Designing a minibinder against a DUF4426 domain-containing protein

A phenylalanine on a short helix, near a stretch of beta strands, is the landmark of the site considered here. The target is a DUF4426 domain-containing protein from Gammaproteobacteria, and the binder is a three-helix miniprotein of 64 residues.

Target sequence: MSKFFLVNLIASIMLFSLPSQAEQKAQLGNYEVHYVAFNSTFIPAEVAKIYGLQRSRYNGLINITVLDSKSANKTPVAVNISGTARNLIGNQKNLEFKEIREGESIYYIAELRHSNEETFRFKLTIDDGKSQQLLEFQQKFYVD

Starting binder sequence: MSEEEIERLANEAIKEFLKKYPEFDEKELRKQFKEHAKKQGGLEGAIRALQILQSLAQEAEKRQ

Predicted complex (target, then binder):
């Protein structure tokens, strides 16, 4: 059931490769790394409690997914992720990523407290046990 | 692809999600999905956020 739902969603994303839409992914070595941020209020309270995630309009979530770009199906890869988020004033926060596995999928989620319209520059080290890759991106967060 | 087609496909994805996880509030989910699509990653980012929610809900279900 869930595999068909995920497959349908992935197929929909491929069909919607719109020219005006920037992709939030990076090719790092042999890996395709996807990064997305969203508000923690996206998650129902019961689910957030199970994963120890705080639901708050001041708490954002960062998801990192690492895929082997050389495999035919872009197989998920288990990694160590560490790093920081630095706002535009220079205040830095250390990120703690939790690994969440569902079926064959592997997700890394970190929490980040933020103010309205606060922008952070992320510097993340992705370590597969043999080499390290650096992922940098910026993300603005909103309090709604 | 047209804006109407994008909206329809997003609605279908949310509808399929809520079929399996009816504890989510449809109105709030649509609101947040739409806001996410406007502010980061666009429709692709919003769909990925929904996939993450699905994965969290499925694993949480196994822990209950």
């Amino acid at each position: 059931m869930s595999k068909f739902f995920l497959v349908n969603l992935i197929a929909s994303i491929m069909l919607f490769s719109l020219p005006s839409q920037a992709e939030q992914k990076a090719q790092l070595g042999n890996y395709e790394v996807h990064y997305v941020a969203f508000n923690s209020t996206f998650i129902p309270a019961e689910v957030a409690k199970i994963y120890g995630l705080q639901r708050s309009r001041y708490n954002g979530l960062i998801n990192i997914t690492v895929l082997d770009s050389k495999s035919a199906n872009k197989t998920p890869v288990a990694v160590n992720i560490s790093g920081t988020a630095r706002n535009l004033i220079g205040n830095q926060k250390n990120l703690e990523f939790k690994e969440i596995r569902e079926g064959e999928s592997i997700y890394y989620i970190a929490e980040l407290r933020h103010s309205n319209e606060e922008t952070f520059r992320f510097k993340l080290t992705i370590d597969d046990g043999k080499s390290q890759q650096l992922l940098e991106f910026q993300q603005k967060f909103y309090v709604d | 692809m047209s804006e109407e087609e994008i909206e329809r496909l997003a609605n279908e994805a949310i509808k399929e999600f809520l079929k399996k996880y009816p504890e989510f509030d449809e109105k709030e989910l649509r609101k947040q999905f739409k806001e996410h699509a406007k502010k980061q990653g666009g429709l692709e980012g919003a769909i990925r956020a929904l996939q993450i929610l699905q994965s969290l809900a499925q694993e949480a279900e196994k822990r209950q």

Every structure and binding effect described here is computed, not measured. Each mutant is made from the running best and compared with it, beginning with the starting design. All mutations are in the binder.

Problem: What does leucine 56 to tyrosine do in the third helix? The starting design has no reliable placement on the target, so Leu56 has no assignable partners.

Solution: It is expected to reduce affinity. The mutant cannot be placed reliably either, so contacts offer no explanation.

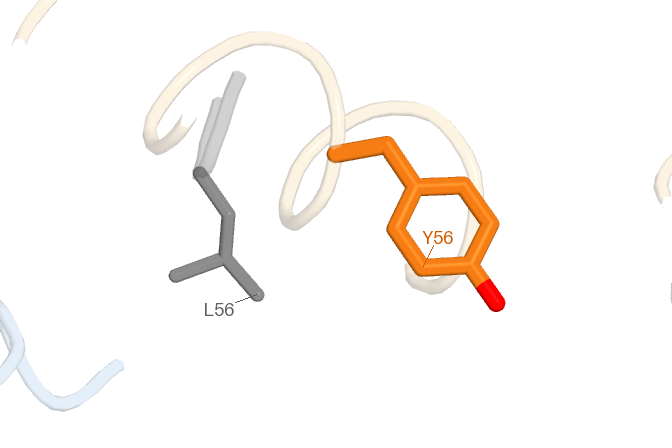
Leucine 56 to tyrosine, with the old binder overlaid on the new pose, the old side chain gray and the new one orange; target residues, blue in close-ups, are too distant to appear. These views use one predicted model apiece and draw its polar contacts as dashes; the text follows the consensus of the predictions, so the two can differ.

Problem: How does glutamine 54 to histidine fare, in the same helix and with equally unknown partners?

Solution: Predicted affinity is about the same. The binding position remains uncertain, and the mutation is not kept.

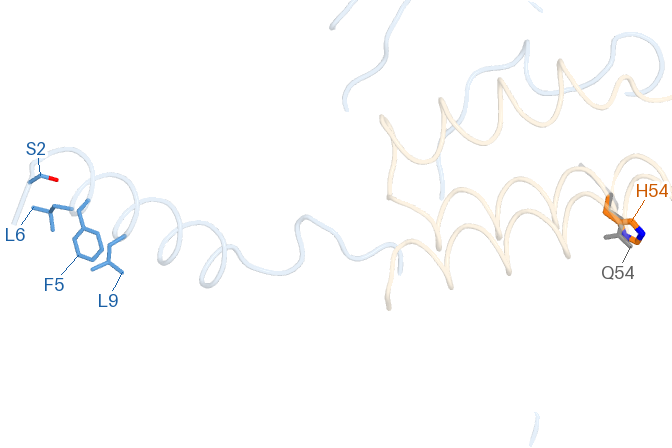
Glutamine 54 to histidine, with target Ser2, Phe5, Leu6 and Leu9.

Problem: What about isoleucine 52 to glutamine together with glutamine 58 to lysine? Neither third-helix residue has established contacts.

Solution: The pair is expected to reduce affinity. Losing a hydrophobic side chain might matter, but there is no dependable structure, and neither mutation is tested alone.

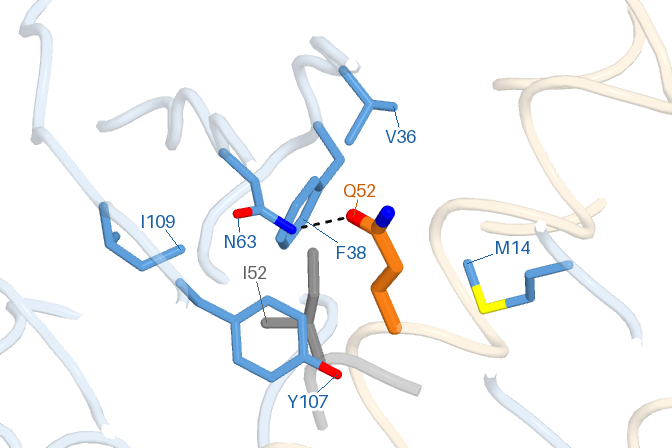
Isoleucine 52 to glutamine, with target Met14, Val36, Phe38, Asn63, Tyr107 and Ile109.

Problem: What follows from lysine 39 to proline, at a second-helix position whose contacts are undefined?

Solution: Reduced affinity is expected. The complex is still unresolved, though proline lacks a backbone amide hydrogen and may disturb the helix.

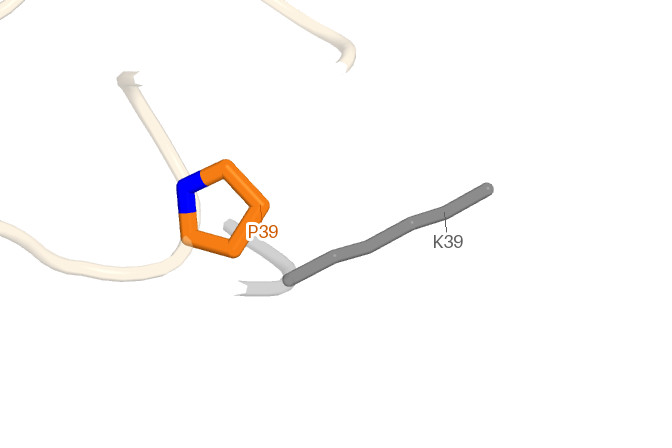
Lysine 39 to proline, with the old binder overlaid on the new pose and no target residue near enough to draw.

Problem: Does glutamine 51 to arginine matter? It adds positive charge to the third helix, where Gln51 has no known partner.

Solution: Affinity is expected to stay much as it is. No clear binding position emerges, and the starting design remains the running best.

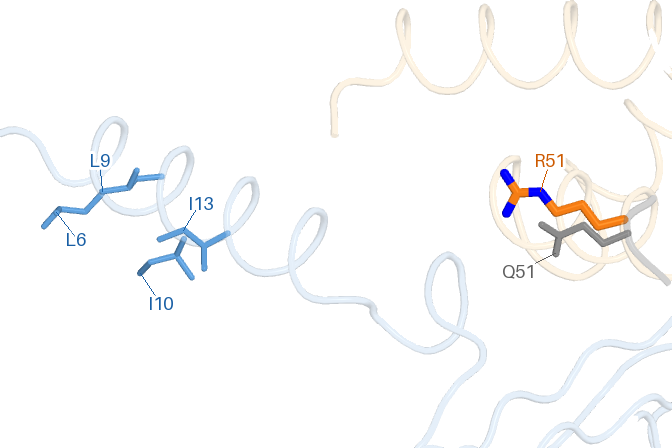
Glutamine 51 to arginine, with target Leu6, Leu9, Ile10 and Ile13.

Problem: What happens with histidine 36 to tyrosine in the second helix and glycine 45 to asparagine in the third? Neither old residue has assignable contacts.

Solution: Together they are expected to enhance affinity, and this mutant becomes the running best. The binder now has a defined position: its Tyr36 rests against target Phe38 and hydrogen bonds to the backbone of target Ala37, while its Asn45 meets target Gln24. Tyrosine plausibly suits this strand by offering both an aromatic ring and a hydroxyl, and replacing glycine may steady the helix. The credit cannot be divided between them.

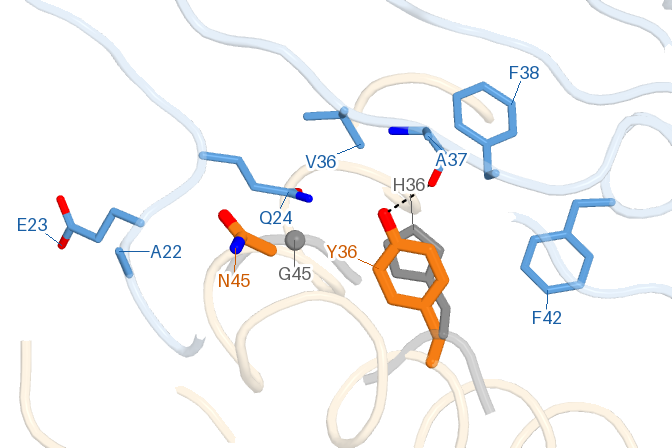
Histidine 36 to tyrosine and glycine 45 to asparagine, with target residues including Gln24, Ala37, Phe38 and Phe42.

Problem: How do glutamine 32 to glutamate and leucine 56 to phenylalanine fare together? Binder Gln32 lies against target Phe42. Binder Leu56 contacts target Tyr51 and Ile100, and its backbone hydrogen bonds to that tyrosine.

Solution: They are expected to reduce affinity greatly, and the binder loses its defined position. A charge beside an aromatic ring, or a bulky ring in a space fitted to leucine, could be responsible.

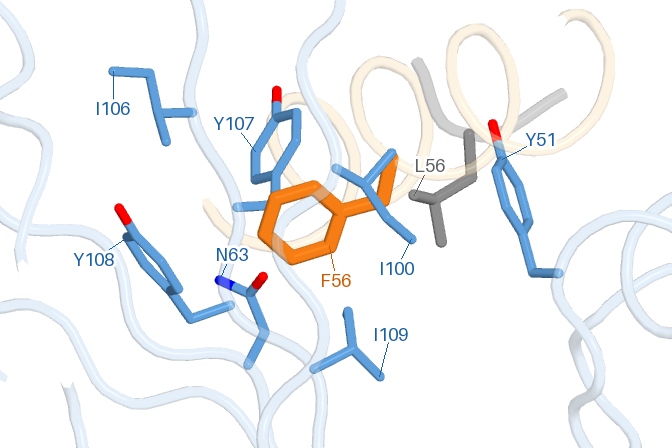
Leucine 56 to phenylalanine, overlaid on the earlier pose, with target residues including Tyr51, Asn63, Ile100 and Ile109.

Problem: What does alanine 13 to leucine do? This first-helix residue makes no lasting contact with the target.

Solution: Enhanced affinity is expected, and the mutation joins the running best. Leu13 has no lasting target contact either, so the larger side chain may act by improving packing within the binder.

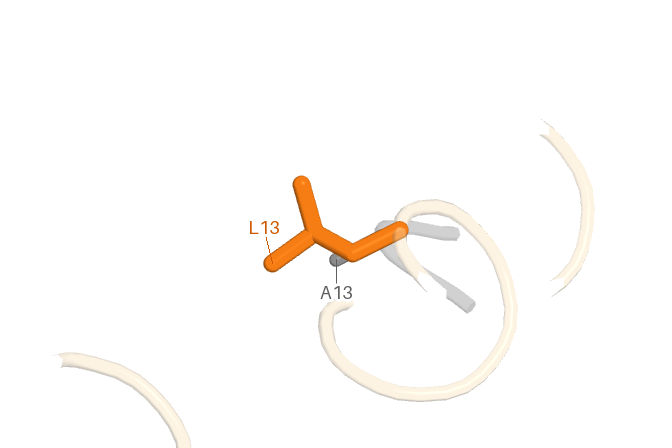
Alanine 13 to leucine, with no target residue near enough to draw.

Problem: What comes of lysine 39 to leucine with alanine 57 to leucine? Binder Lys39 rests on target Tyr142, and binder Ala57 only grazes target Val47.

Solution: A large reduction in affinity is expected. Leu39 still meets target Tyr142 and Leu57 reaches target Pro44, but the binder shifts. Its Phe17 and Tyr21 leave Pro44, and Tyr21 also leaves Val47. The bulk of Leu57 may displace these rings, although its effect is not isolated.

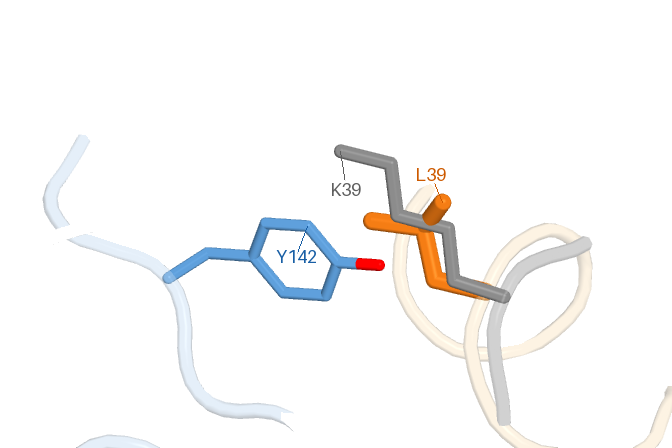
Lysine 39 to leucine, with target Tyr142.

Problem: How does glycine 41 to threonine turn out? This binder loop residue just brushes target Ala22.

Solution: It is expected to reduce affinity sharply. Thr41 makes only glancing contact with target Ala22, Gln24 and Gln139, while binder Tyr21 loses target Pro44 and Val47. The turn may need a backbone shape that glycine adopts easily and a branched residue resists.

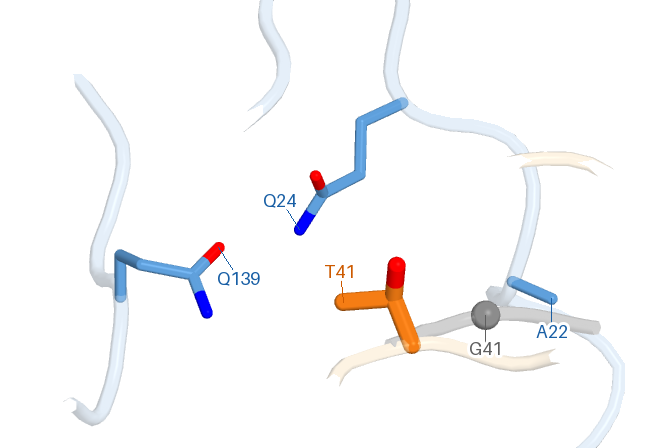
Glycine 41 to threonine, with target Ala22, Gln24 and Gln139.

Problem: What about glutamate 23 to tyrosine, in the loop after the first helix? Binder Glu23 lightly touches target Pro44.

Solution: Predicted affinity falls steeply. Tyr23 lies against Pro44, but the binder moves, and its Phe17 and Tyr21 lose that proline. Its first helix picks up target Met1, Leu9 and Ile13. The new ring may compete with the existing ones for Pro44, and the added contacts apparently do not compensate.

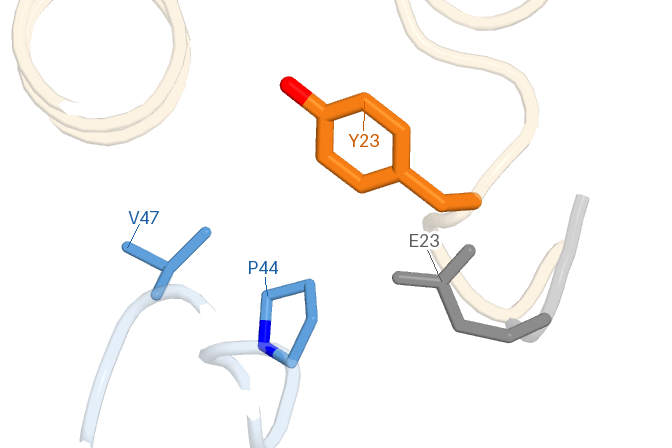
Glutamate 23 to tyrosine, with the old binder overlaid on the new pose beside target Pro44 and Val47.

Problem: What is the effect of phenylalanine 24 to methionine? In the same loop, binder Phe24 nestles against target Phe42 and Pro44.

Solution: This mutation is expected to reduce affinity greatly. Met24 touches the same residues, so the contacts alone do not explain the loss. A rigid, flat ring may fit these target rings better than a flexible chain does.

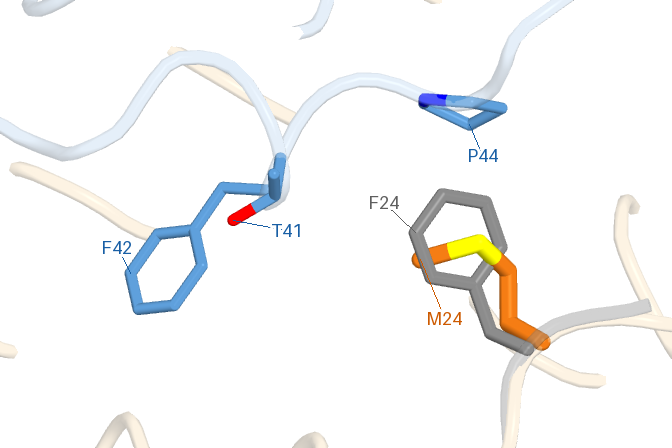
Phenylalanine 24 to methionine, with the old binder overlaid on the new pose beside target Thr41, Phe42 and Pro44.

Problem: How does alanine 46 to leucine fare? This third-helix residue has no persistent target partner.

Solution: It is expected to enhance affinity greatly and is carried into the running best. Leu46 has no persistent partner either, but contacts change elsewhere. Binder Glu23 settles against target Pro44 and hydrogen bonds to the backbone of target Ala45, and binder Phe33 replaces Gln32 against target Phe42. Binder Tyr21 gives up target Val47, and binder Gln40 loses its hydrogen bond to target Gln139. Leucine probably adjusts how the helices sit together, and with that the face they present.

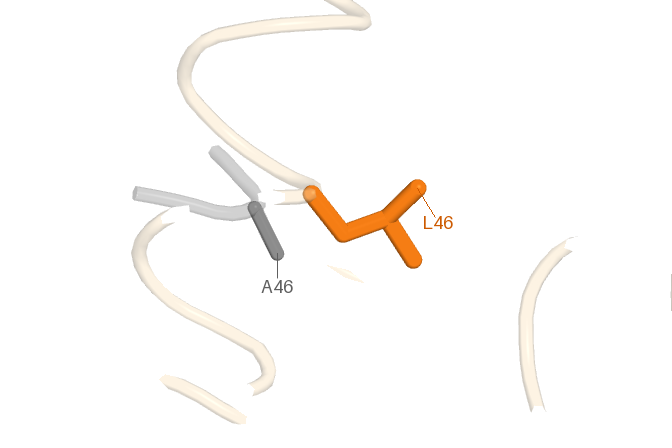
Alanine 46 to leucine, with no target residue near enough to draw.

Problem: Does glutamine 58 to asparagine make a difference? Binder Gln58 leans on target Glu102.

Solution: Little change in affinity is expected, and the running best stands. Asn58 keeps the contact, and binder Ser55 gains a hydrogen bond to Glu102. Either length of amide side chain seems acceptable here.

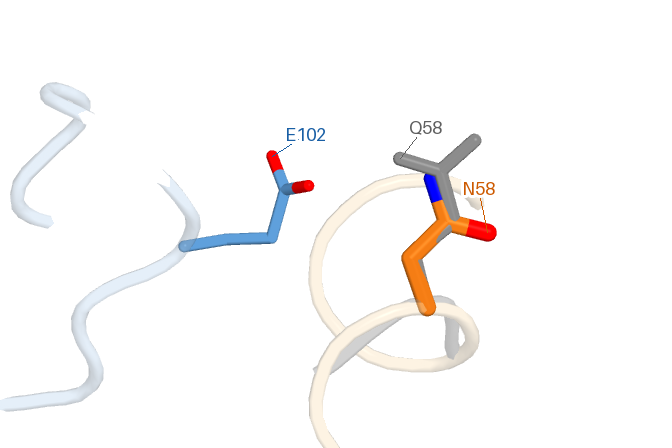
Glutamine 58 to asparagine, with target Glu102.

Problem: What does glutamate 23 to glutamine do? Binder Glu23 now contacts target Pro44 and hydrogen bonds to the backbone of target Ala45.

Solution: Much reduced affinity is expected, and the binder can no longer be placed reliably. Glutamine keeps the shape but removes the charge. Target Ala45 begins a helix, where free backbone amides favor a negative partner, which may explain why neither glutamine nor tyrosine substitutes.

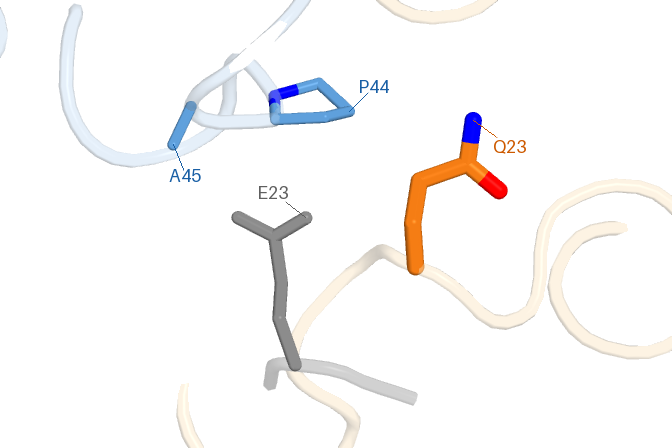
Glutamate 23 to glutamine, overlaid on the earlier pose, with target Pro44 and Ala45.

Problem: What happens with serine 55 to glutamate? Binder Ser55 touches target Glu102 and Tyr107, hydrogen bonding to the latter.

Solution: Predicted affinity is essentially unchanged, so serine stays. Glu55 touches both residues but lacks that hydrogen bond, and both it and binder Glu59 put negative charge near target Glu102. New hydrogen bonds, from binder Gln32 to target Thr41 and from the Glu59 backbone to Glu102, may offset these costs.

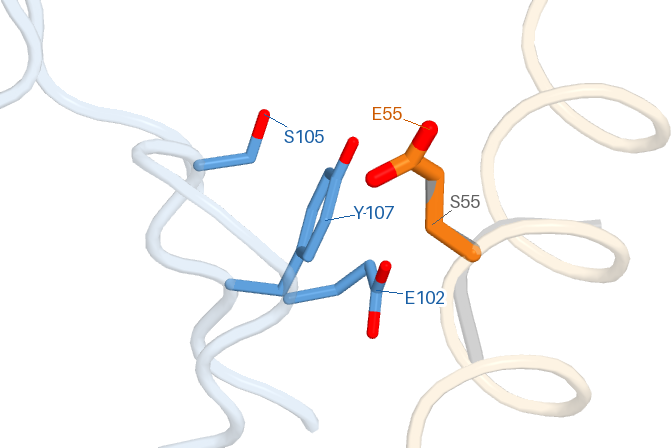
Serine 55 to glutamate, with target Glu102, Ser105 and Tyr107.

Problem: What results from tyrosine 36 to leucine with arginine 48 to lysine? Binder Tyr36 contacts target Ala37, Phe38 and Phe42 and bonds to the Ala37 backbone. Binder Arg48 lies on target Val36 and forms a salt bridge with the target's own Glu23.

Solution: The pair is expected to reduce affinity severely, leaving no dependable binding position. Leucine lacks tyrosine's ring and hydroxyl, and lysine lacks arginine's broad, flat charged group. Either loss could contribute.

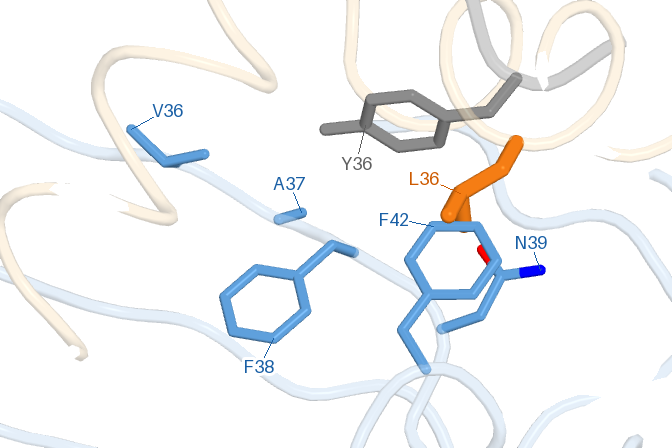
Tyrosine 36 to leucine, overlaid on the earlier pose, with target Val36, Ala37, Phe38, Asn39 and Phe42.

Problem: How does glutamate 23 to arginine fare alongside lysine 39 to leucine? Binder Glu23 engages target Pro44 and Ala45, and binder Lys39 rests on target Tyr142.

Solution: Affinity is expected to drop markedly, and the binder's placement becomes uncertain. Reversing the charge fits the apparent need for an acid at position 23, but Leu39 appears in another poor mutant and may share the blame.

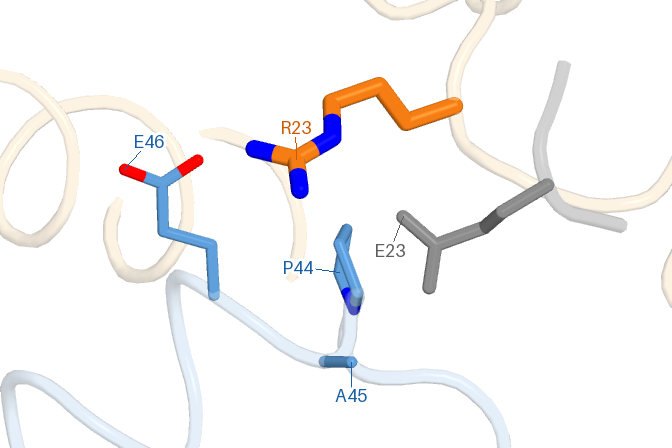
Glutamate 23 to arginine, overlaid on the earlier pose, with target Pro44, Ala45 and Glu46.

The best design overall carries alanine 13 to leucine, histidine 36 to tyrosine, glycine 45 to asparagine and alanine 46 to leucine. Its interface is modelled with confidence, and these mutations together are expected to enhance affinity greatly over the start.

Final binder sequence: MSEEEIERLANELIKEFLKKYPEFDEKELRKQFKEYAKKQGGLENLIRALQILQSLAQEAEKRQ

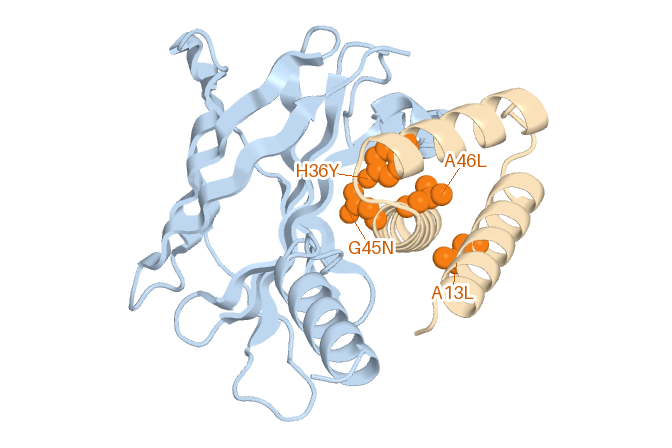
The whole final complex, with the target pale blue, the binder pale orange and the side chains that differ from the start as orange spheres.

What does this target want from a binder? The predictions favor aromatic and hydrophobic cover over target Phe38, Phe42 and Pro44. Binder Phe17, Tyr21 and Phe24 gather around the proline, while Phe24, Phe33, Tyr36, Ile52 and Leu53 cover the phenylalanines. Single mutations most directly support an aromatic ring at binder position 24 and an acid at position 23, facing the start of a target helix. Tyrosine at 36, bonded to the target backbone, and arginine at 48, paired with target Glu23, are supported only by combined mutations.

The modelled interface continues with binder Leu56 on target Ile100, binder Ala60 on target Val47, Ile50 and Tyr51, and binder Lys39 on target Tyr142. Near target Glu102, binder positions 55 and 58 tolerate the polar replacements tried. Away from the interface, the predictions favor leucines at binder positions 13 and 46. They disfavor replacing the loop glycine at 41 with threonine, removing the charge at 23, and adding bulk that pulls the binder's rings off target Pro44.